# A nanobody against an Ideonella cupin protein

The target is a cupin domain-containing protein from Ideonella sp.

Target sequence: MSQATPAVIRFDPAPAAAPEIDHPRPERREVGDPERRTWVLYDNAAEGLATGIWECDPGQWKIEFGPREHEYFIVLDGLCRVHDAAGRVESFGPGQAVFLPPNFKGSFEVVERMRKHFVIVER

Starting nanobody, numbered sequentially like the target: EVQLVESGGGLVQAGGSLRLSCVASGIKKSIFFMAWYRQPPGNERDWVATIMANSADEADSVKGRFTVSRDNAKNTLYLQMNSLEPEDTATYYCWDRFQQIWGQGTLVTVSS

In silico complex, binder last:
Amino acid sequence: MSQATPAVIRFDPAPAAAPEIDHPRPERREVGDPERRTWVLYDNAAEGLATGIWECDPGQWKIEFGPREHEYFIVLDGLCRVHDAAGRVESFGPGQAVFLPPNFKGSFEVVERMRKHFVIVER
Amino acid sequence: EVQLVESGGGLVQAGGSLRLSCVASGIKKSIFFMAWYRQPPGNERDWVATIMANSADEADSVKGRFTVSRDNAKNTLYLQMNSLEPEDTATYYCWDRFQQIWGQGTLVTVSS
């Protein structure tokens, strides 16, 4: 038989692969220099889509979404806050979901070391 | 500190080819969500191509002529541009989605 049909991809709480590790750029940092850990579990460049697992140590940095950038995430552990350009602040903990729309400008704050599952679309 | 540096731009006649490079430096282990954009004189930046860990795509306007690729050993993103047209004249920028950082750009001028 040829190659198997496409299979579902499990979001394993303990991924076997090493994550990609980065930090917010210095000019965007507001609090700390948090390590960010990303596991991209699936991507499709034709659809501009990537999805996976993300973890981050406590800290805060500026974020700016482009006109074609969309993100959905759900918090699995820890606590984050999203600050918008008008000074409004929303907190999200385990089980709570967030959608960051195109052109969003604000800050992302990790209050407690957190983990999220994310889907990003940029078309 | 992460930096993106584009190179390979220049003046080329219509029908010619160029290969652009974007070297990523700093704390970066692999290229897994990066893109090329271009800004024609007096216009907005337009998407040109995206490469992800396991996939790549180019904008319809350049598909078949431009190809995005990478060399992870060199932390370098490439854009191979063939069959260049005067309308391809622009400053070309690389973009890292997760670092949200632009390179400084490299100018491509296509003469008729």

All structures and binding effects described here were predicted by computation, and none was measured in the laboratory.

## CDR1 and CDR2 along the target's strands

The first variant, Ser30Lys in the nanobody's CDR1, was classed as neutral for predicted affinity. Serine had hydrogen-bonded to target Glu20, whereas lysine packed against that residue and made a backbone hydrogen bond. The exchange seemed an even one, and the starting design stayed.

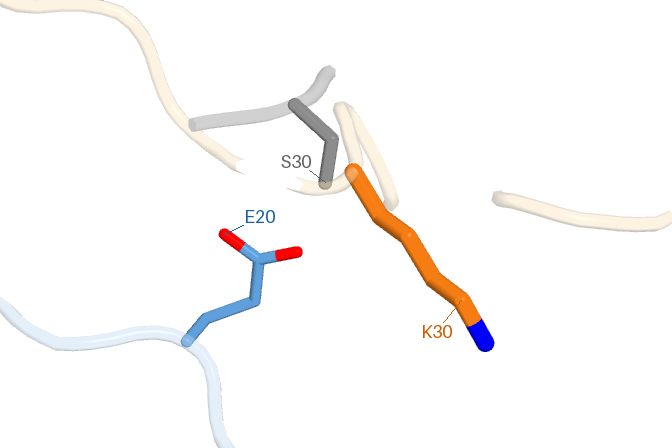
Ser30Lys beside target Glu20, with the old side chain gray, the new one orange and target residues blue. The close-ups each come from a single predicted structure, whose polar contacts are dashed; some don't hold up in repeat predictions, and the text doesn't count them.

Predicted binding after Asn54Tyr, in CDR2, was better than that of the starting design. Tyrosine kept asparagine's backbone hydrogen bond to target Asp43, added one to the backbone of target Val40, and packed against both residues. A large ring with a polar tip apparently suited this strand, and the variant became the best design so far.

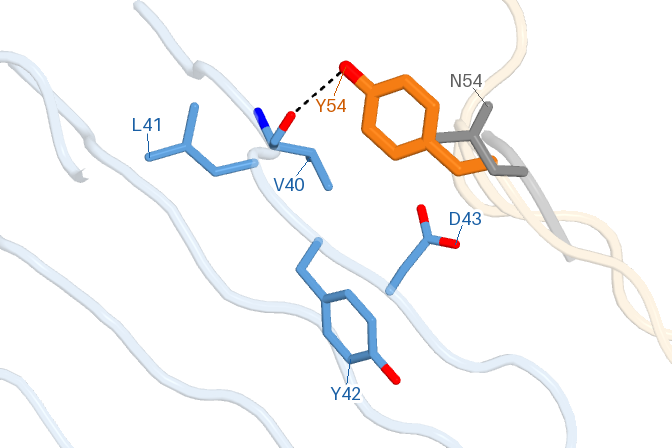
Asn54Tyr with target Val40, Leu41, Tyr42 and Asp43.

Following Lys28Thr in CDR1, the modelled complex was about equally stable. Both side chains merely grazed target Ile21, so there was probably little to gain or lose. Lys28 stayed.

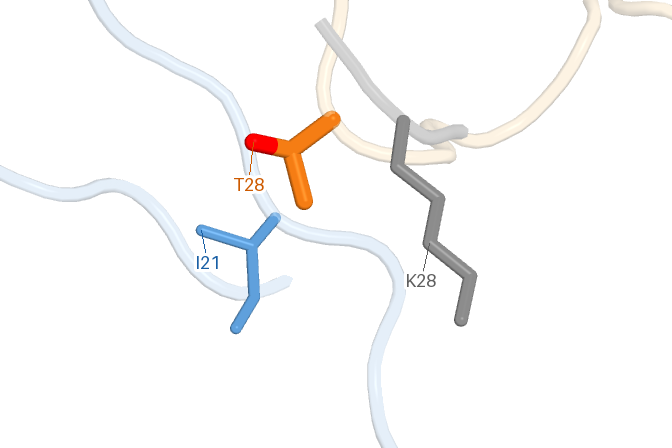
Lys28Thr near target Ile21.

For Lys29Asn with Ser55Lys, the predicted binding outlook was strongly negative, and both were dropped. The variant could not be placed reliably on the target. Lys29 had lacked a steady contact, but Ser55 in CDR2 had hydrogen-bonded to target Asp43 and the backbone of target Ala45. Replacing that small hydroxyl side chain was the likelier cause, though the pairing left this open.

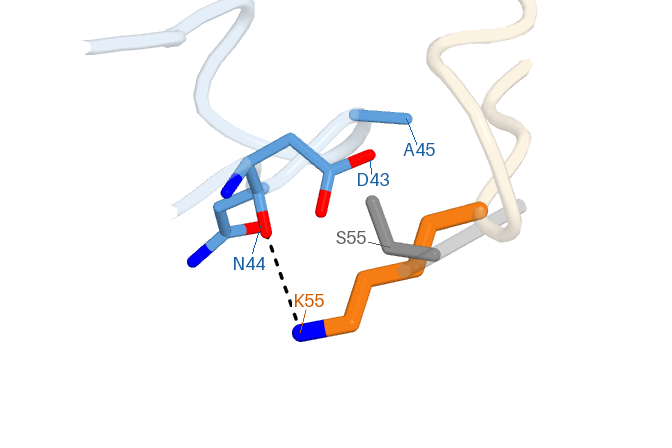
Ser55Lys with target Asp43, Asn44 and Ala45.

In the variant combining Tyr54Met and Asp57Trp, the computed association was weaker than in the best design so far. Methionine lay along target Val40 through Asp43 but lost tyrosine's hydrogen bond to the Val40 backbone. Tryptophan packed on target Ala45 and Ala46, as aspartate had. Either the missing bond or the added bulk could have been responsible, and neither substitution was kept.

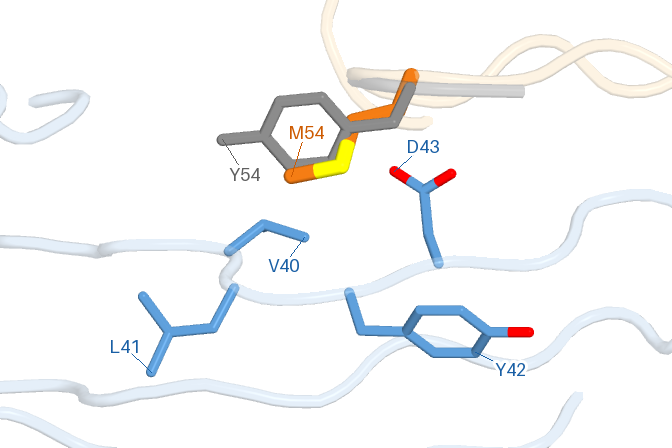
Tyr54Met along target Val40, Leu41, Tyr42 and Asp43.

Lys29Arg, in CDR1, was classed as enhancing predicted affinity and was carried forward. Where lysine had found no stable partner, arginine packed along target Glu20, Ile21 and Asp22 and formed a salt bridge with Asp22. Both side chains are positive, so arginine's longer reach and broad guanidinium group probably made the difference.

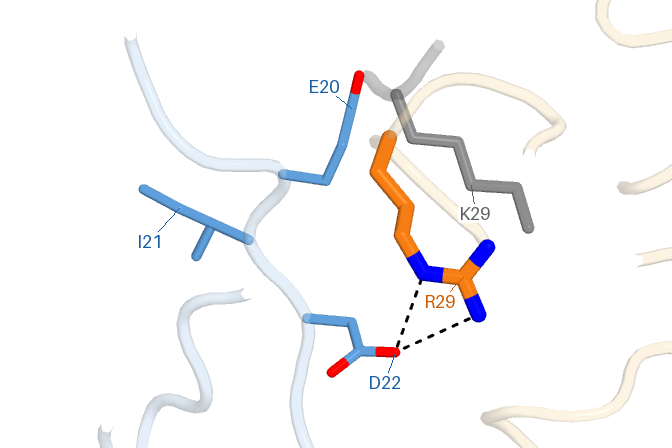
Lys29Arg with target Glu20, Ile21 and Asp22.

## The acidic patches and the edges of the interface

Modelled binding after Arg29Gly with Arg97Phe was worse than that of the best design so far. Glycine gave up the salt bridge to target Asp22. In CDR3, Arg97 had bridged to target Glu69 and Glu71 and packed on target Ile120, while phenylalanine rested only against target Glu122. Removing positive charge from two acidic patches plausibly explained the loss, though the shares could not be separated. Both arginines stayed.

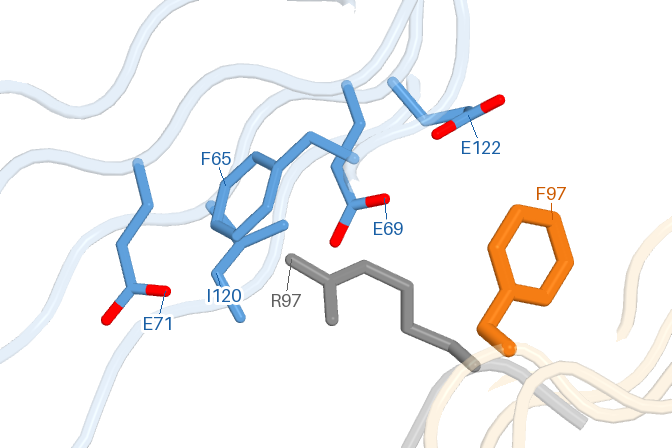
Arg97Phe among target Phe65, Glu69, Glu71, Ile120 and Glu122.

Following Ser30Asp with Ser55Lys, the complex was predicted to be far less stable, and the pair was discarded. No trustworthy binding arrangement emerged. Aspartate may have been repelled by target Glu20, but Ser55Lys had now appeared in two such variants, deepening the suspicion that lysine fitted poorly beside target Asp43 despite its opposite charge.

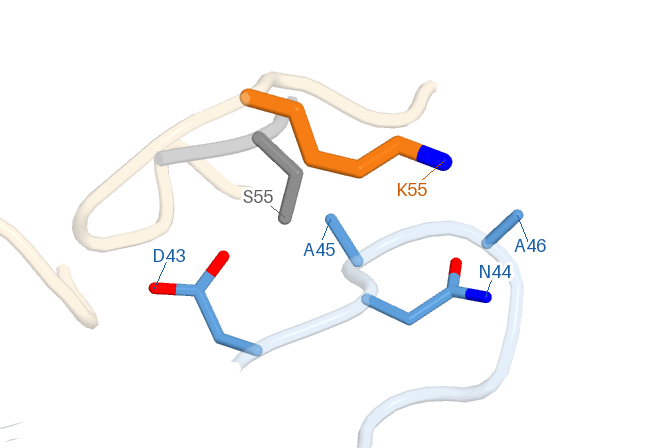
Ser55Lys, with the variant laid onto the earlier design's pose, beside target Asp43, Asn44, Ala45 and Ala46.

The predicted outlook for Ala56Lys, in CDR2, was neutral. Alanine and lysine alike only brushed target Ala45, suggesting that this side chain lay at the margin of the interface. Ala56 was retained.

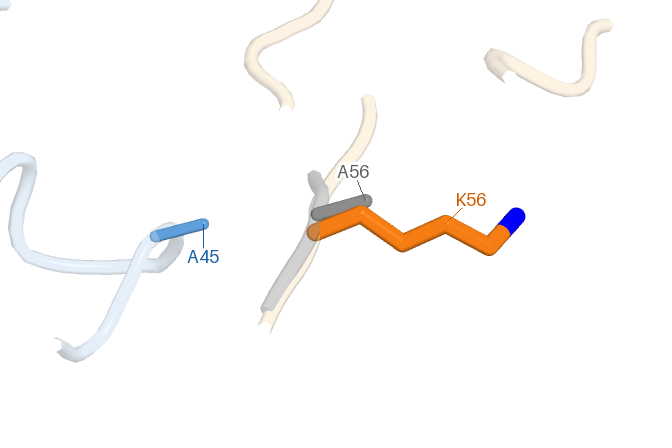
Ala56Lys near target Ala45.

In the Ile101Ala variant, computed binding was about as strong as in the best design so far. This CDR3 position still packed against target Arg25 after being shortened, so isoleucine's extra bulk seemed to contribute little. The substitution was not adopted.

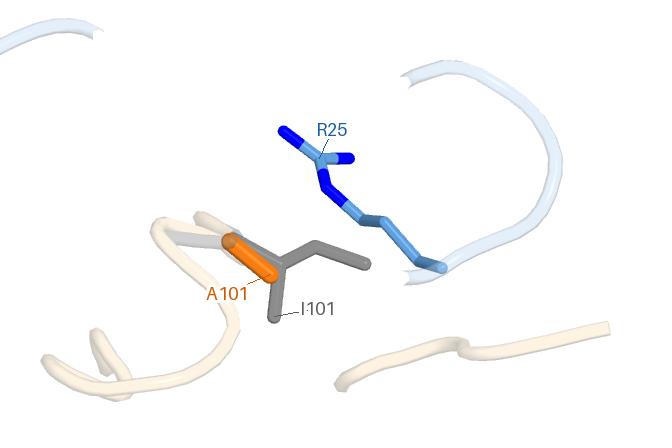
Ile101Ala against target Arg25.

Ser30Lys together with Asp57Gly was classed as improving predicted affinity, and this variant became the best design so far. Lys30 again packed on target Glu20, while Gly57 largely withdrew from target Ala45 and Ala46. Nearby, the nanobody's Phe33, Thr50 and Met52 gained packing on target Val40, Ala45 and Ala50, respectively, although Arg29 lost its packing. Removing aspartate may have let CDR2 settle closer. Ser30Lys had been neutral alone, but in an earlier design, so glycine could not take sole credit.

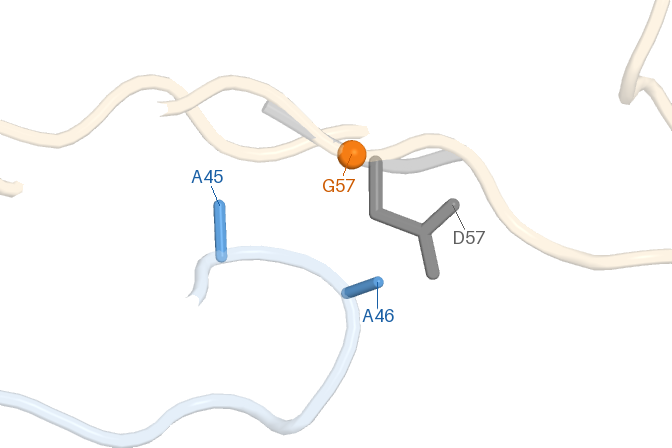
Asp57Gly beside target Ala45 and Ala46.

## The aromatic residues and the hydrogen-bonded loops

Predicted binding after Phe32Tyr with Gln99Arg was much worse than that of the best design so far, and both were rejected. Tyrosine preserved phenylalanine's packing on target Glu20 and Val40. Gln99 in CDR3, however, had hydrogen-bonded to the backbone of target His23 and Arg25, and arginine barely reached that loop. Those lost bonds seemed the likelier explanation, although neither substitution was tested alone.

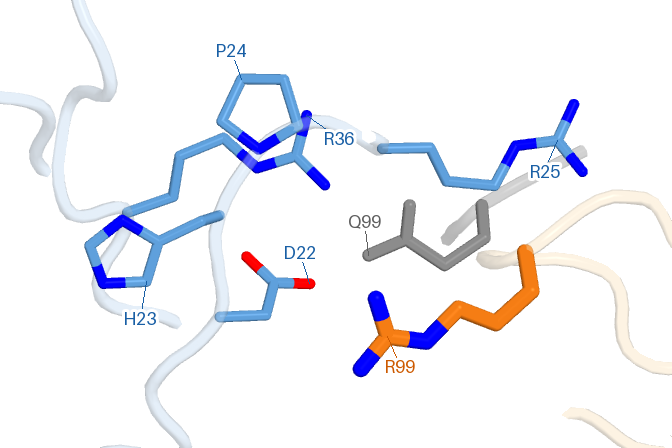
Gln99Arg with target Asp22, His23, Pro24, Arg25 and Arg36.

Following Ser55Thr, the modelled complex was about as stable as before. Threonine, also small and hydroxyl-bearing, reproduced serine's hydrogen bonds to target Asp43 and Ala45. Its extra methyl group brought no evident advantage, so serine stayed.

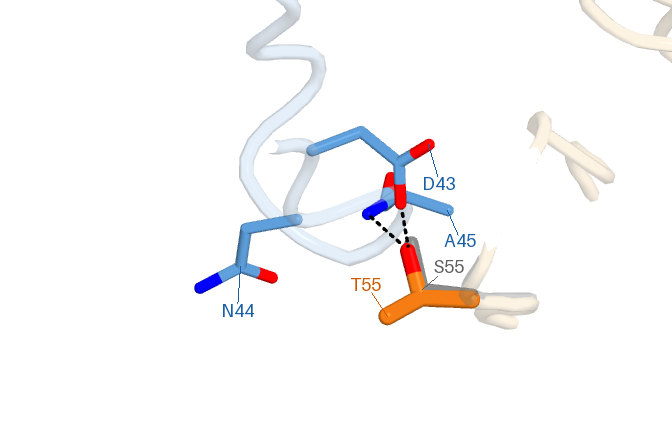
Ser55Thr with target Asp43, Asn44 and Ala45.

For Phe33Ser with Ser55Ala, the computed outlook was strongly unfavorable, and no dependable placement was found. Serine removed the CDR1 ring that had packed on target Val40 and Ala50, and alanine removed the hydroxyl at position 55. Because alanine is small, crowding could not easily explain trouble there, but the missing ring may have mattered as much as the hydroxyl. Neither substitution was kept.

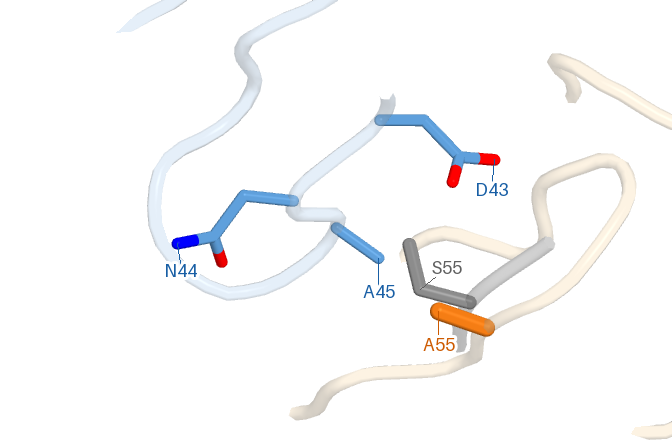
Ser55Ala with target Asp43, Asn44 and Ala45.

In the variant carrying Phe33Tyr and Ile101Leu, predicted binding was stronger than in the best design so far, and both were carried forward. Tyr33 kept its packing on target Ala50, exchanged target Val40 for Ile120, and hydrogen-bonded to target Glu122. Leu101 packed on target Arg25, which isoleucine had by then only grazed, and the nanobody's Arg29 regained its packing. The new hydrogen bond was an attractive explanation, but its effect was not isolated.

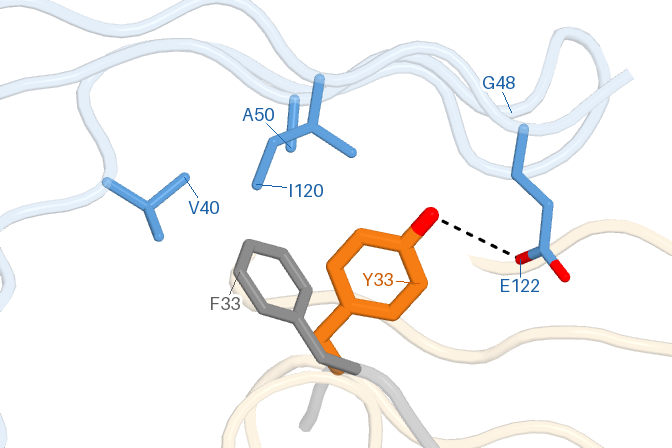
Phe33Tyr among target Val40, Gly48, Ala50, Ile120 and Glu122.

Arg29Tyr with Tyr54Val was classed as greatly reducing predicted affinity and was set aside. Tyr29 made no lasting contact, forfeiting the salt bridge to target Asp22. Val54 kept only the backbone hydrogen bond to target Asp43, losing tyrosine's packing and its bond to target Val40. A new salt bridge from the nanobody's Lys30 to target Glu20 apparently could not compensate.

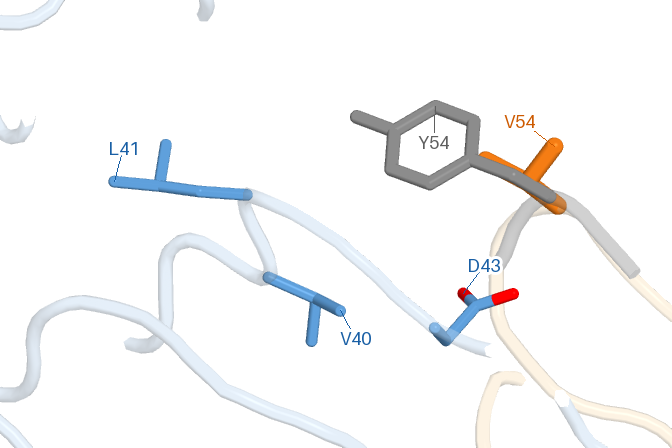
Tyr54Val with target Val40, Leu41 and Asp43.

Modelled binding after Ser55Thr, tried in this later background, was on par with that of the best design so far. The hydrogen bonds to target Asp43 and Ala45 again survived, while packing shifted from Asp43 to target Asn44. Serine was retained.

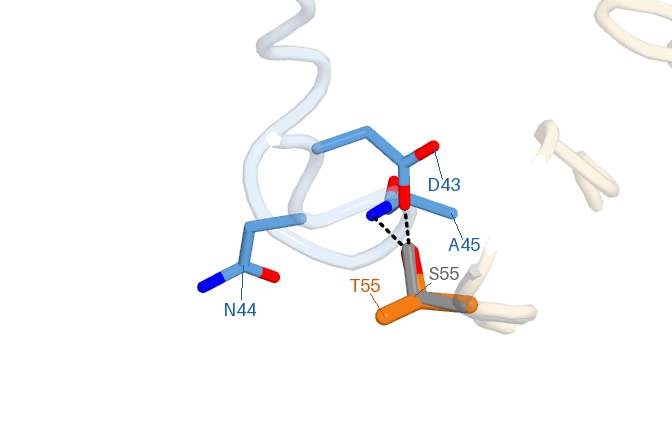
Ser55Thr in the later design, beside target Asp43, Asn44 and Ala45.

## The whole interface

The best design overall carried Lys29Arg, Ser30Lys, Phe33Tyr, Asn54Tyr, Asp57Gly and Ile101Leu. It was predicted to bind far better than the starting nanobody, with a confidently modelled interface.

Final sequence: EVQLVESGGGLVQAGGSLRLSCVASGIKRKIFYMAWYRQPPGNERDWVATIMAYSAGEADSVKGRFTVSRDNAKNTLYLQMNSLEPEDTATYYCWDRFQQLWGQGTLVTVSS

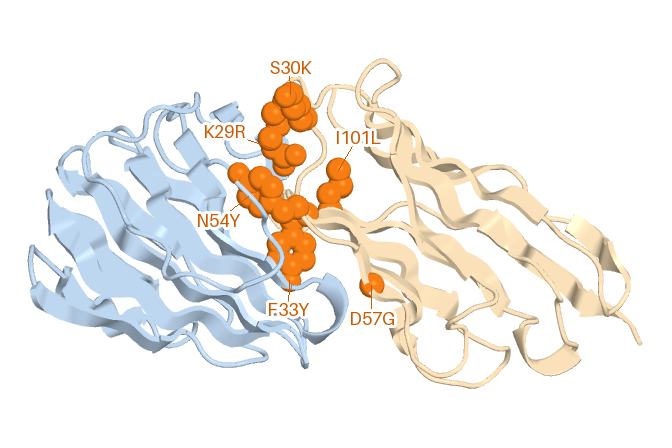
The final complex, with the target pale blue, the nanobody pale orange and side chains that differ from the start as orange spheres.

The predictions favor positive side chains facing this target's acidic patches: nanobody Arg29 at target Asp22, and nanobody Arg97 at target Glu69 and Glu71. They also favor rings with polar tips, with the nanobody's Tyr54 against target Val40 and Asp43 and its Tyr33 reaching target Glu122. The nanobody's Phe32, Met52 and Phe98 supplied hydrophobic packing around these contacts.

Hydrogen bonding appears to call for serine or threonine at nanobody position 55, beside target Asp43 and Ala45, and glutamine at position 99, against the target's His23 to Arg25 loop. Glycine at nanobody position 57 accompanied a predicted gain, while positions 28, 56 and 101 tolerated the replacements tried.

The predictions argue against removing the two arginines, replacing Tyr54 with a purely nonpolar side chain, losing the ring at position 33 or the hydroxyl at 55, and putting arginine at 99. These warnings all come from paired substitutions, so each one's individual cost remains an inference.